The target is a TnsA endonuclease N-terminal domain-containing protein from Eubacteriales.

Target sequence: MEKANLKAREYRFFSQKNQKMICLHSEQALAYARYLEDRLWVAAYEACVPLELTDQIDPWGIRPLYFKTAWVSDFHLVYTDGKQAVRELVRLEDLKKQAIIERLELSRRYWMGVAFSHPVEWKVEVVDYKKSL

Starting binder, a 92-residue minibinder: MLEEYKRLILDFIEEVMEVIRSPESREEKKRRLERILERMYERMEEIRGSSDELVDLYHDLIIVVLAYVTSPGNREEYLRELEEIEEAVRRV

In silico complex, binder last:
């Protein structure tokens, strides 16, 4: 999960499943996109999905500044059976950082709110131990 | 060797569930779970010697514990997630 205006290295990737060029901002996201292309159960996906933050999200235990920050989730997936999923990519070493834990929890609360009205599976993917997903 | 790694992970899961089920305060649970997390991070290089599947489940366990510490909402929901991880470890 990243800030929406993060200036980072750009990786351009042609997605066969989406039939368009997509822009990714890390080697980990590129590797994960390649992994999604090869999954028979994944029909489509979107990268860098904006979160529309609201006052409706439970703020407990999350720093107030994060509710004023524009965030994107890393991937939103549509499975071949029509079910949806969100995946947040993280490096293992970053899971020790309170700021990262709070961002992940914000994402979880956001997507669980969406899940009450539209089912979405939410999961964190630790990506730095797999060289080829 | 694989059974040794599975046992290590199952032991951590049991420790985590015991803390969550305990009648201790939220702050005491947080402190105990953070100590368990430190031990889990210390054993990470050892676990990387096992299988990609066990490493994935070990990361899933860490993530559930972190989510509980940050938002200790519905206890039963977290216990159910831990039981699912436990079952998955046994099936490896």
């Amino acid at each position: 999960m990243e800030k929406a205006n993060l200036k980072a290295r750009e990786y351009r990737f042609f997605s066969q499943k989406n039939q368009k060029m997509i822009c990714l901002h890390s080697e980990q996201a590129l590797a994960y996109a390649r992994y999604l292309e090869d999954r028979l159960w994944v029909a489509a996906y979107e990268a860098c999905v904006p979160l529309e933050l609201t006052d409706q999200i439970d703020p407990w235990g999350i720093r107030p500044l994060y509710f004023k920050t524009a965030w994107v989730s890393d991937f939103h997936l549509v499975y071949t059976d029509g079910k949806q999923a969100v995946r947040e990519l993280v490096r293992l070493e970053d899971l020790k950082k309170q700021a990262i834990i709070e961002r992940l929890e914000l994402s979880r609360r956001y997507w669980m709110g969406v899940a009450f009205s539209h089912p979405v599976e939410w999961k964190v993917e630790v990506v730095d131990y797999k060289k080829s997903l | 060797m694989l059974e040794e790694y599975k046992r290590l992970i199952l032991d951590f899961i049991e420790e985590v569930m015991e803390v969550i089920r305990s009648p201790e305060s939220r702050e005491e649970k947080k402190r105990r779970l953070e100590r368990i997390l430190e031990r889990m991070y210390e054993r990470m290089e050892e676990i990387r010697g096992s299988s990609d599947e066990l490493v994935d489940l070990y990361h899933d366990l860490i993530i559930v514990v972190l989510a509980y510490v940050t938002s200790p909402g519905n206890r039963e929901e977290y216990l159910r997630e831990l039981e699912e991880i436990e079952e998955a470890v046994r099936r490896v």

All structures and changes in binding described here are predicted, not measured.

The first candidate pairs Tyr41Phe in the binder's helix 2 with Ala67Ser in helix 3. Tyr41 rests against target Leu92 and Lys96, while Ala67 only grazes target Glu105. With both edits, the complex is predicted to be more stable, and this becomes the parent sequence. Phe41 adds a contact with target Leu95, and Ser67 hydrogen-bonds to target Glu105 and Arg108. A greasier ring among leucines and a hydroxyl between charges both make sense, and either could be responsible.

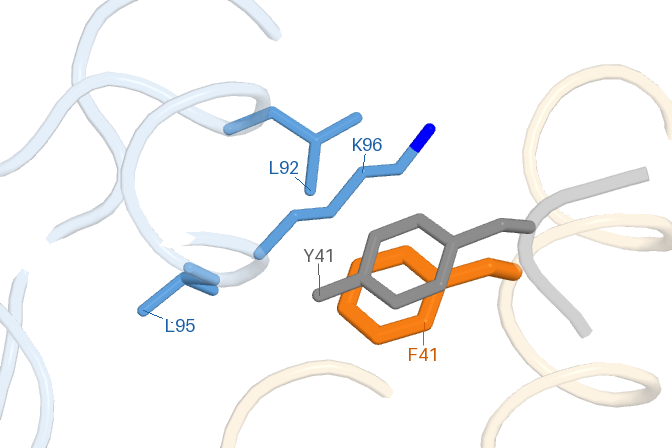
Tyr41Phe beside target Leu92, Leu95 and Lys96, with the old side chain gray, the new one orange and target residues blue. The close-ups each come from a single predicted structure, whose polar contacts are dashed; only those that persist from model to model count as bonds in the text.

Next is Asp56Tyr in helix 3. Asp56 forms salt bridges with target Lys123 and Lys130, though it also lies near the like-charged Glu125. Taken alone, this variant is predicted to bind far less tightly than the parent sequence, and it has no reliable docked structure. The likely cost is replacing a small acid between two lysines with a bulky neutral ring.

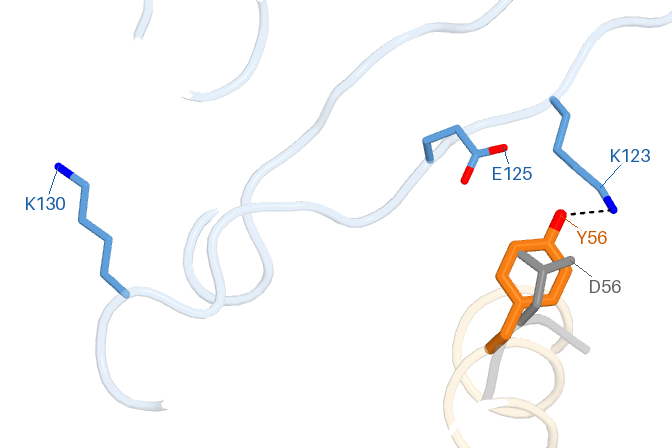
Asp56Tyr with target Lys123, Glu125 and Lys130.

Phe41Asp, Arg48Asn and Asp52Tyr come together. Phe41 lies on the target's leucine patch, Arg48 in helix 2 leans on target Tyr129, and Asp52 in helix 3 hydrogen-bonds to target Lys131 and Ser132. Introduced into the binder, the edits severely impair predicted binding. The model cannot place this candidate with confidence. A charge against leucines looks costly, but so does giving up the aspartate's hydrogen bonds.

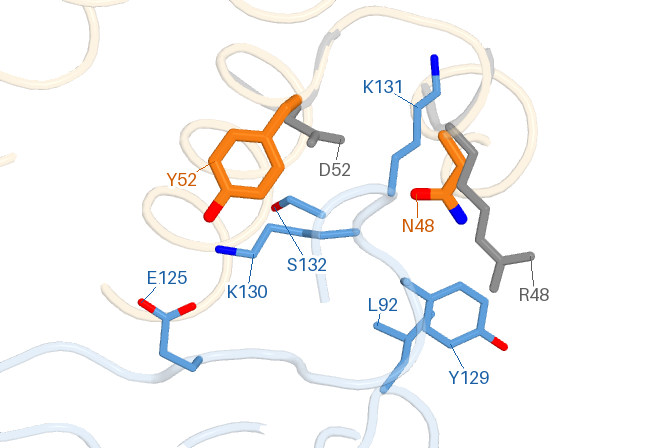
Asp52Tyr and Arg48Asn, laid onto the parent's pose, near target Tyr129, Lys130, Lys131 and Ser132.

Asp56Ser with Ser67Ala alters the acid between the target lysines and the serine bonded to target Glu105 and Arg108. The pair is expected to lower affinity sharply, and no dependable pose emerges. Since the starting binder docks with Ala67, I suspect mainly the lost charge at 56, though this candidate doesn't separate the two.

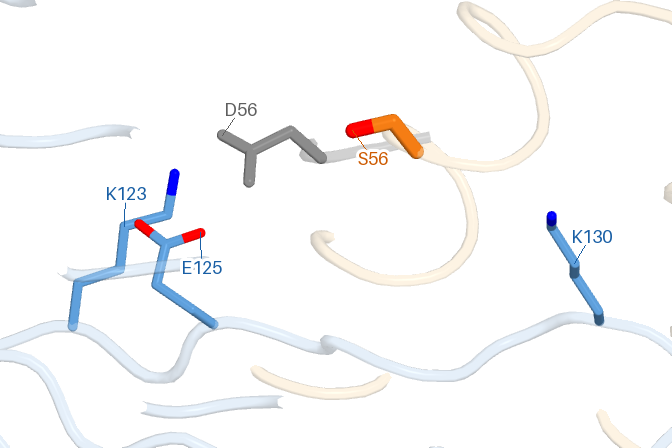
Asp56Ser with target Lys123, Glu125 and Lys130.

The next candidate carries Met44Ile in helix 2 and Glu77Asp in helix 4. Met44 touches target Leu92, and Glu77 has no lasting partner on the target. The modelled interface is plausibly about as stable as before, so the parent sequence stays. Ile44 keeps Leu92 and gains packing and a backbone hydrogen bond with target Tyr129, while Asp77 remains unengaged. Either hydrophobic side chain seems to serve at 44.

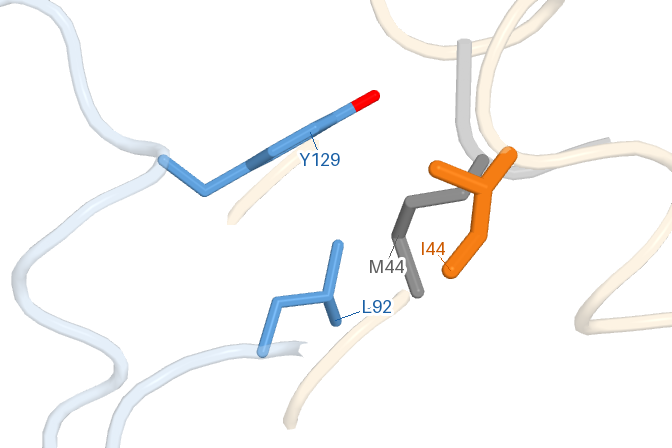
Met44Ile with target Leu92 and Tyr129.

Asp56Glu lengthens the acid that pairs with target Lys123 and Lys130, and Glu81Leu changes a helix 4 residue with no regular target contact. Assuming the binder acquires both, the complex is predicted to be much less stable. Its docking is uncertain. Charge alone may not suffice at 56, although Leu81 could also be affecting the binder's own fold.

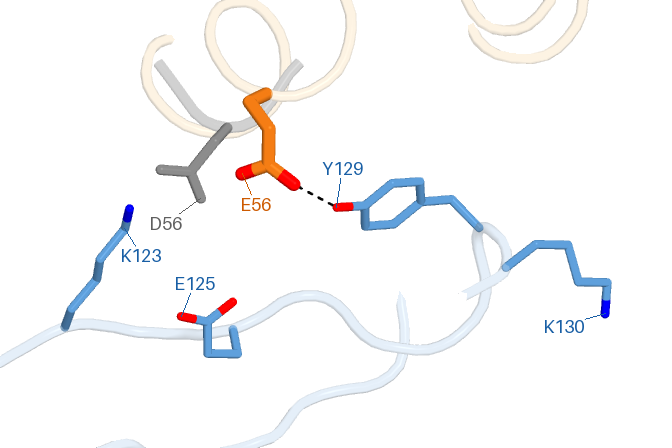
Asp56Glu among target Lys123, Glu125, Tyr129 and Lys130.

Val55Glu, Ile62Val and Ser67Tyr all fall in helix 3. Val55 brushes target Tyr129 and Lys130, Ile62 brushes target Leu95, and Ser67 bonds to target Glu105 and Arg108. This variant is expected to bind less tightly than the parent sequence. There is no trustworthy pose to inspect, but tyrosine could be too large for the serine's niche, and the other edits may contribute.

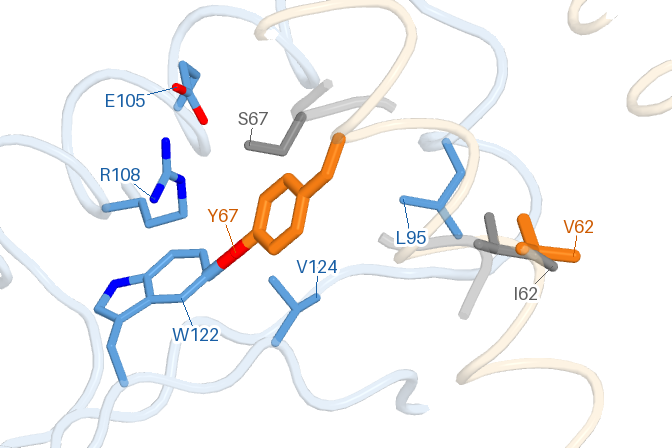
Ser67Tyr and Ile62Val with target Leu95, Glu105, Arg108, Trp122 and Val124.

His59Ile changes a helix 3 residue lying against target Val126 and Tyr129. On its own, the edit greatly improves predicted binding, and it joins the parent sequence. Ile59 keeps both partners, so the gain probably comes from matching a nonpolar surface better than a polar imidazole can. Nearby, binder Ile63 picks up target Trp122, and binder Asp60 packs against target Lys123 as Asp56 loses its salt bridge to that lysine.

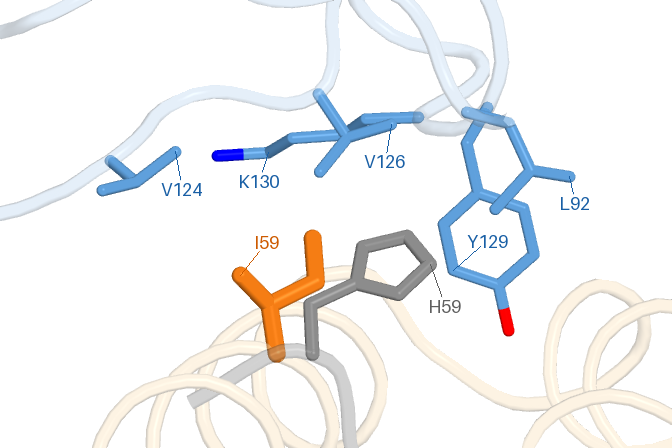
His59Ile with target Leu92, Val124, Val126, Tyr129 and Lys130.

Phe41Tyr and Val55Glu follow. Phe41 contacts target Leu92, Leu95 and Lys96, and Val55 now sits on target Tyr129. These edits are expected to reduce affinity substantially. Tyr41 hydrogen-bonds to the Leu95 backbone but leaves Leu92. Glu55 finds no stable partner, and binder Met44 and Arg48 also lose their packing on Tyr129. A charge beside that ring may unsettle the whole cluster, though the restored hydroxyl could share the blame.

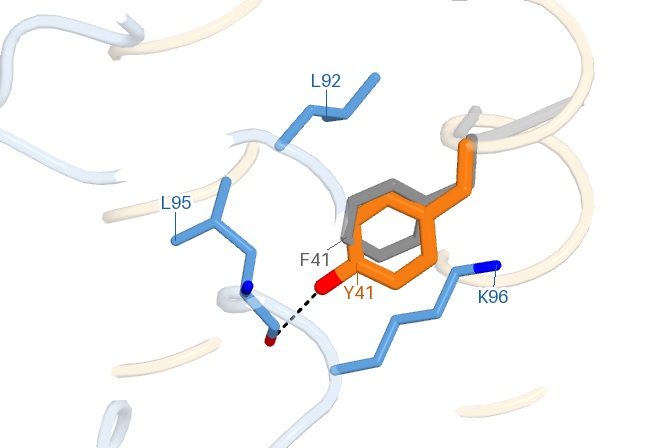
Phe41Tyr with target Leu92, Leu95 and Lys96.

Glu45Arg reverses a charge in helix 2, where Glu45 only skims target Tyr129. The predicted interface is about as stable as before, and the edit is not kept. Arg45 makes no persistent target contact, which suggests the position is too peripheral for its charge to matter.

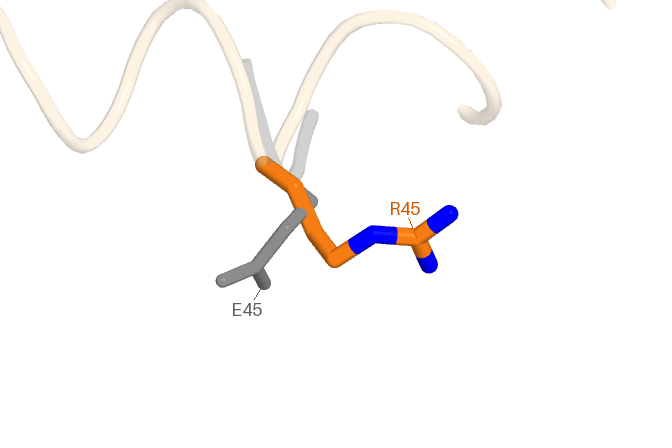
Glu45Arg, with no target residue close enough to be drawn.

Arg26Lys, Phe41Trp and Arg48Ile are all in helix 2. Arg26 touches target Trp60, Phe41 covers the leucine patch, and Arg48 both packs against and hydrogen-bonds to target Tyr129. With all three, the complex is predicted to be less stable. Trp41 keeps the same partners, but Lys26 lets go of Trp60, and Ile48 abandons Tyr129 for a glancing contact with target Leu92. Binder Asp52 also loses its bond to target Ser132. A looser hold on the target's C-terminal loop is one reasonable explanation.

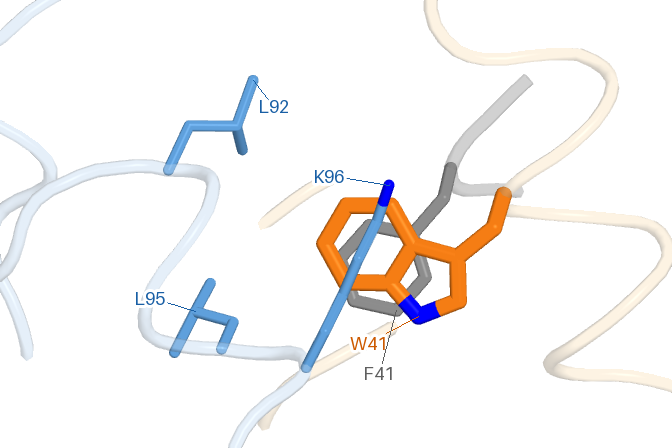
Phe41Trp with target Leu92, Leu95 and Lys96.

Met44Ile and Asp56Glu are now combined. Met44 contacts target Leu92 and Tyr129, and Asp56 pairs with target Lys130. This candidate is predicted to bind much less tightly than the parent sequence. Ile44 retains its packing but not the backbone hydrogen bond to Tyr129, and Glu56 touches Lys130 without a salt bridge. Because Ile44 was tolerated in an earlier parent, the longer acid is the likelier cause, perhaps through a misplaced carboxylate.

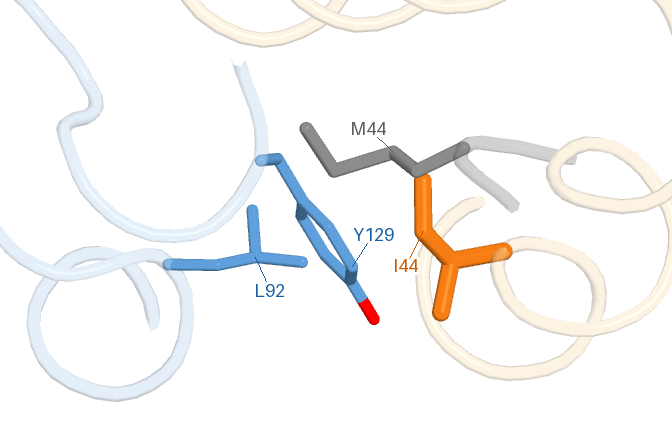
Met44Ile against target Leu92 and Tyr129.

Leu57Asp in helix 3, Pro72Asn in the following loop and Glu87Arg in helix 4 are tried together. Only Pro72 reaches the target, just brushing its Trp60. The edits improve predicted binding, and all three enter the parent sequence. Asn72 settles against Trp60 and binder Thr70 gains a backbone hydrogen bond with target Arg109, while Arg26 leaves Trp60 and Phe41 leaves target Leu92. Removing proline may let the loop adjust. Asp57 and Arg87 make no consistent target contact, but indirect effects remain possible.

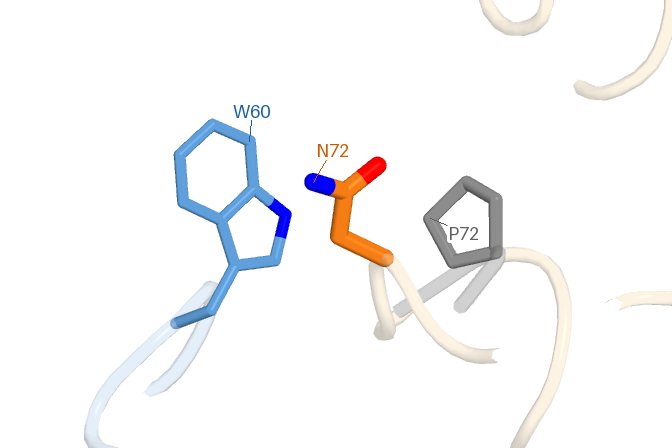
Pro72Asn beside target Trp60.

Thr70Val removes a hydroxyl at the end of helix 3, where Thr70 touches target Glu105 and bonds through backbone with Arg109. The edit is expected to leave affinity essentially intact, and the parent sequence is unchanged. Val70 keeps Glu105 and adds target Gly61, but lacks the Arg109 bond. The two side chains are similar in shape, which may be what counts here.

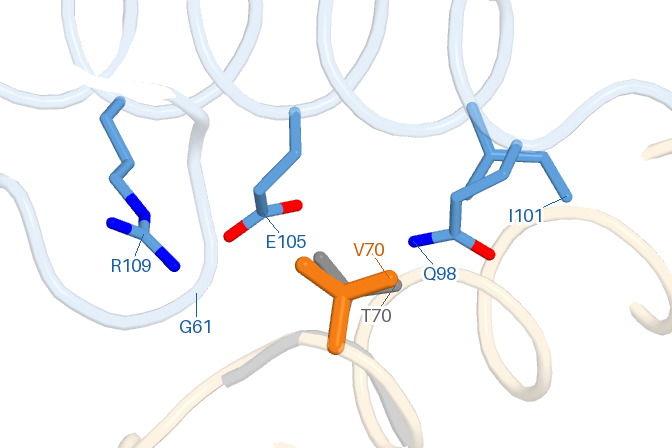
Thr70Val among target Gly61, Gln98, Ile101, Glu105 and Arg109.

Asp56Leu and Asp60Glu alter the helix 3 acids that pair with target Lys130 and Lys123, respectively. The modelled interface is plausibly far less stable after these edits. Leu56 lies on target Tyr129, Glu60 scarcely reaches Lys123, and both salt bridges disappear. Binder Met44 and Arg48 also lose their backbone hydrogen bonds with Tyr129. The new hydrophobic contact apparently cannot replace well-placed charges.

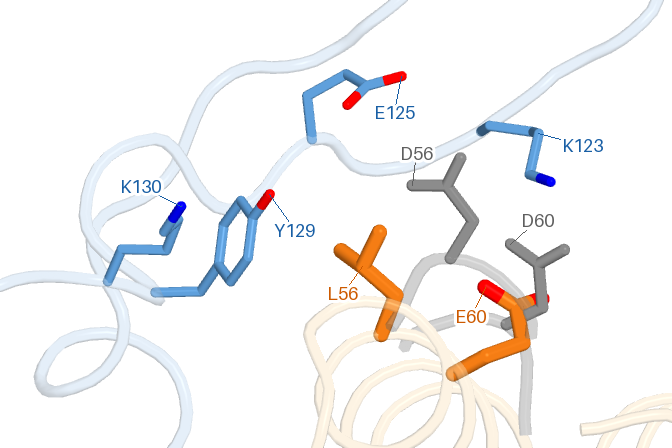
Asp56Leu and Asp60Glu with target Lys123, Glu125, Tyr129 and Lys130.

Ile63Ala trims a helix 3 side chain seated on target Trp122 and Val124. With this single edit, the complex is predicted to be much less stable. Ala63 makes only faint contact with Val124, and binder Ile59 slips off target Tyr129. The smaller residue probably leaves a gap in the hydrophobic middle of the interface.

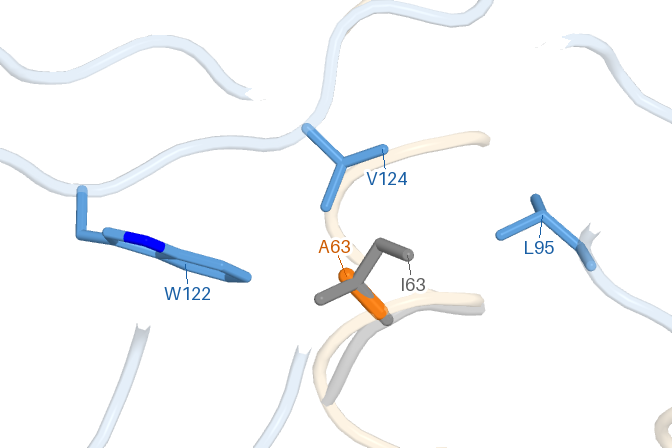
Ile63Ala with target Leu95, Trp122 and Val124.

The best design overall carries Tyr41Phe, Leu57Asp, His59Ile, Ala67Ser, Pro72Asn and Glu87Arg. It is predicted to bind far better than the starting binder, with a confidently modelled interface.

Final sequence: MLEEYKRLILDFIEEVMEVIRSPESREEKKRRLERILERMFERMEEIRGSSDELVDDYIDLIIVVLSYVTSNGNREEYLRELEEIERAVRRV

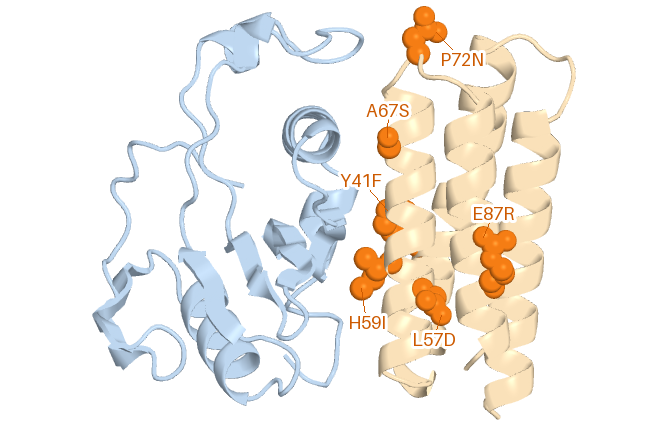
The whole final complex, with the target pale blue, the binder pale orange and side chains that differ from the start as orange spheres.

For this target, the predictions favor a hydrophobic center on helix 3, with binder Ile59 on target Val126 and Tyr129, and Ile63 on target Trp122 and Val124. Single edits support both, arguing against histidine at 59 and alanine at 63. Beside them, the favored design puts Phe41 on target Leu95 and Lys96, and gathers Met44, Arg48 and Val55 around target Tyr129.

At the edges, the predictions favor short polar side chains: binder Asp56 for target Lys130, Asp60 for Lys123, Asp52 for Ser132, and Ser67 for Glu105 and Arg108. Aspartate at 56 has the strongest case, since every candidate replacing it fares far worse, even with glutamate. Asn72 against target Trp60 belongs to a favorable set of edits, while positions 45 and 70 tolerate the changes tried. Acids at 41 or 55 and tyrosine at 52 or 67 look best avoided, though those are tested only alongside other edits.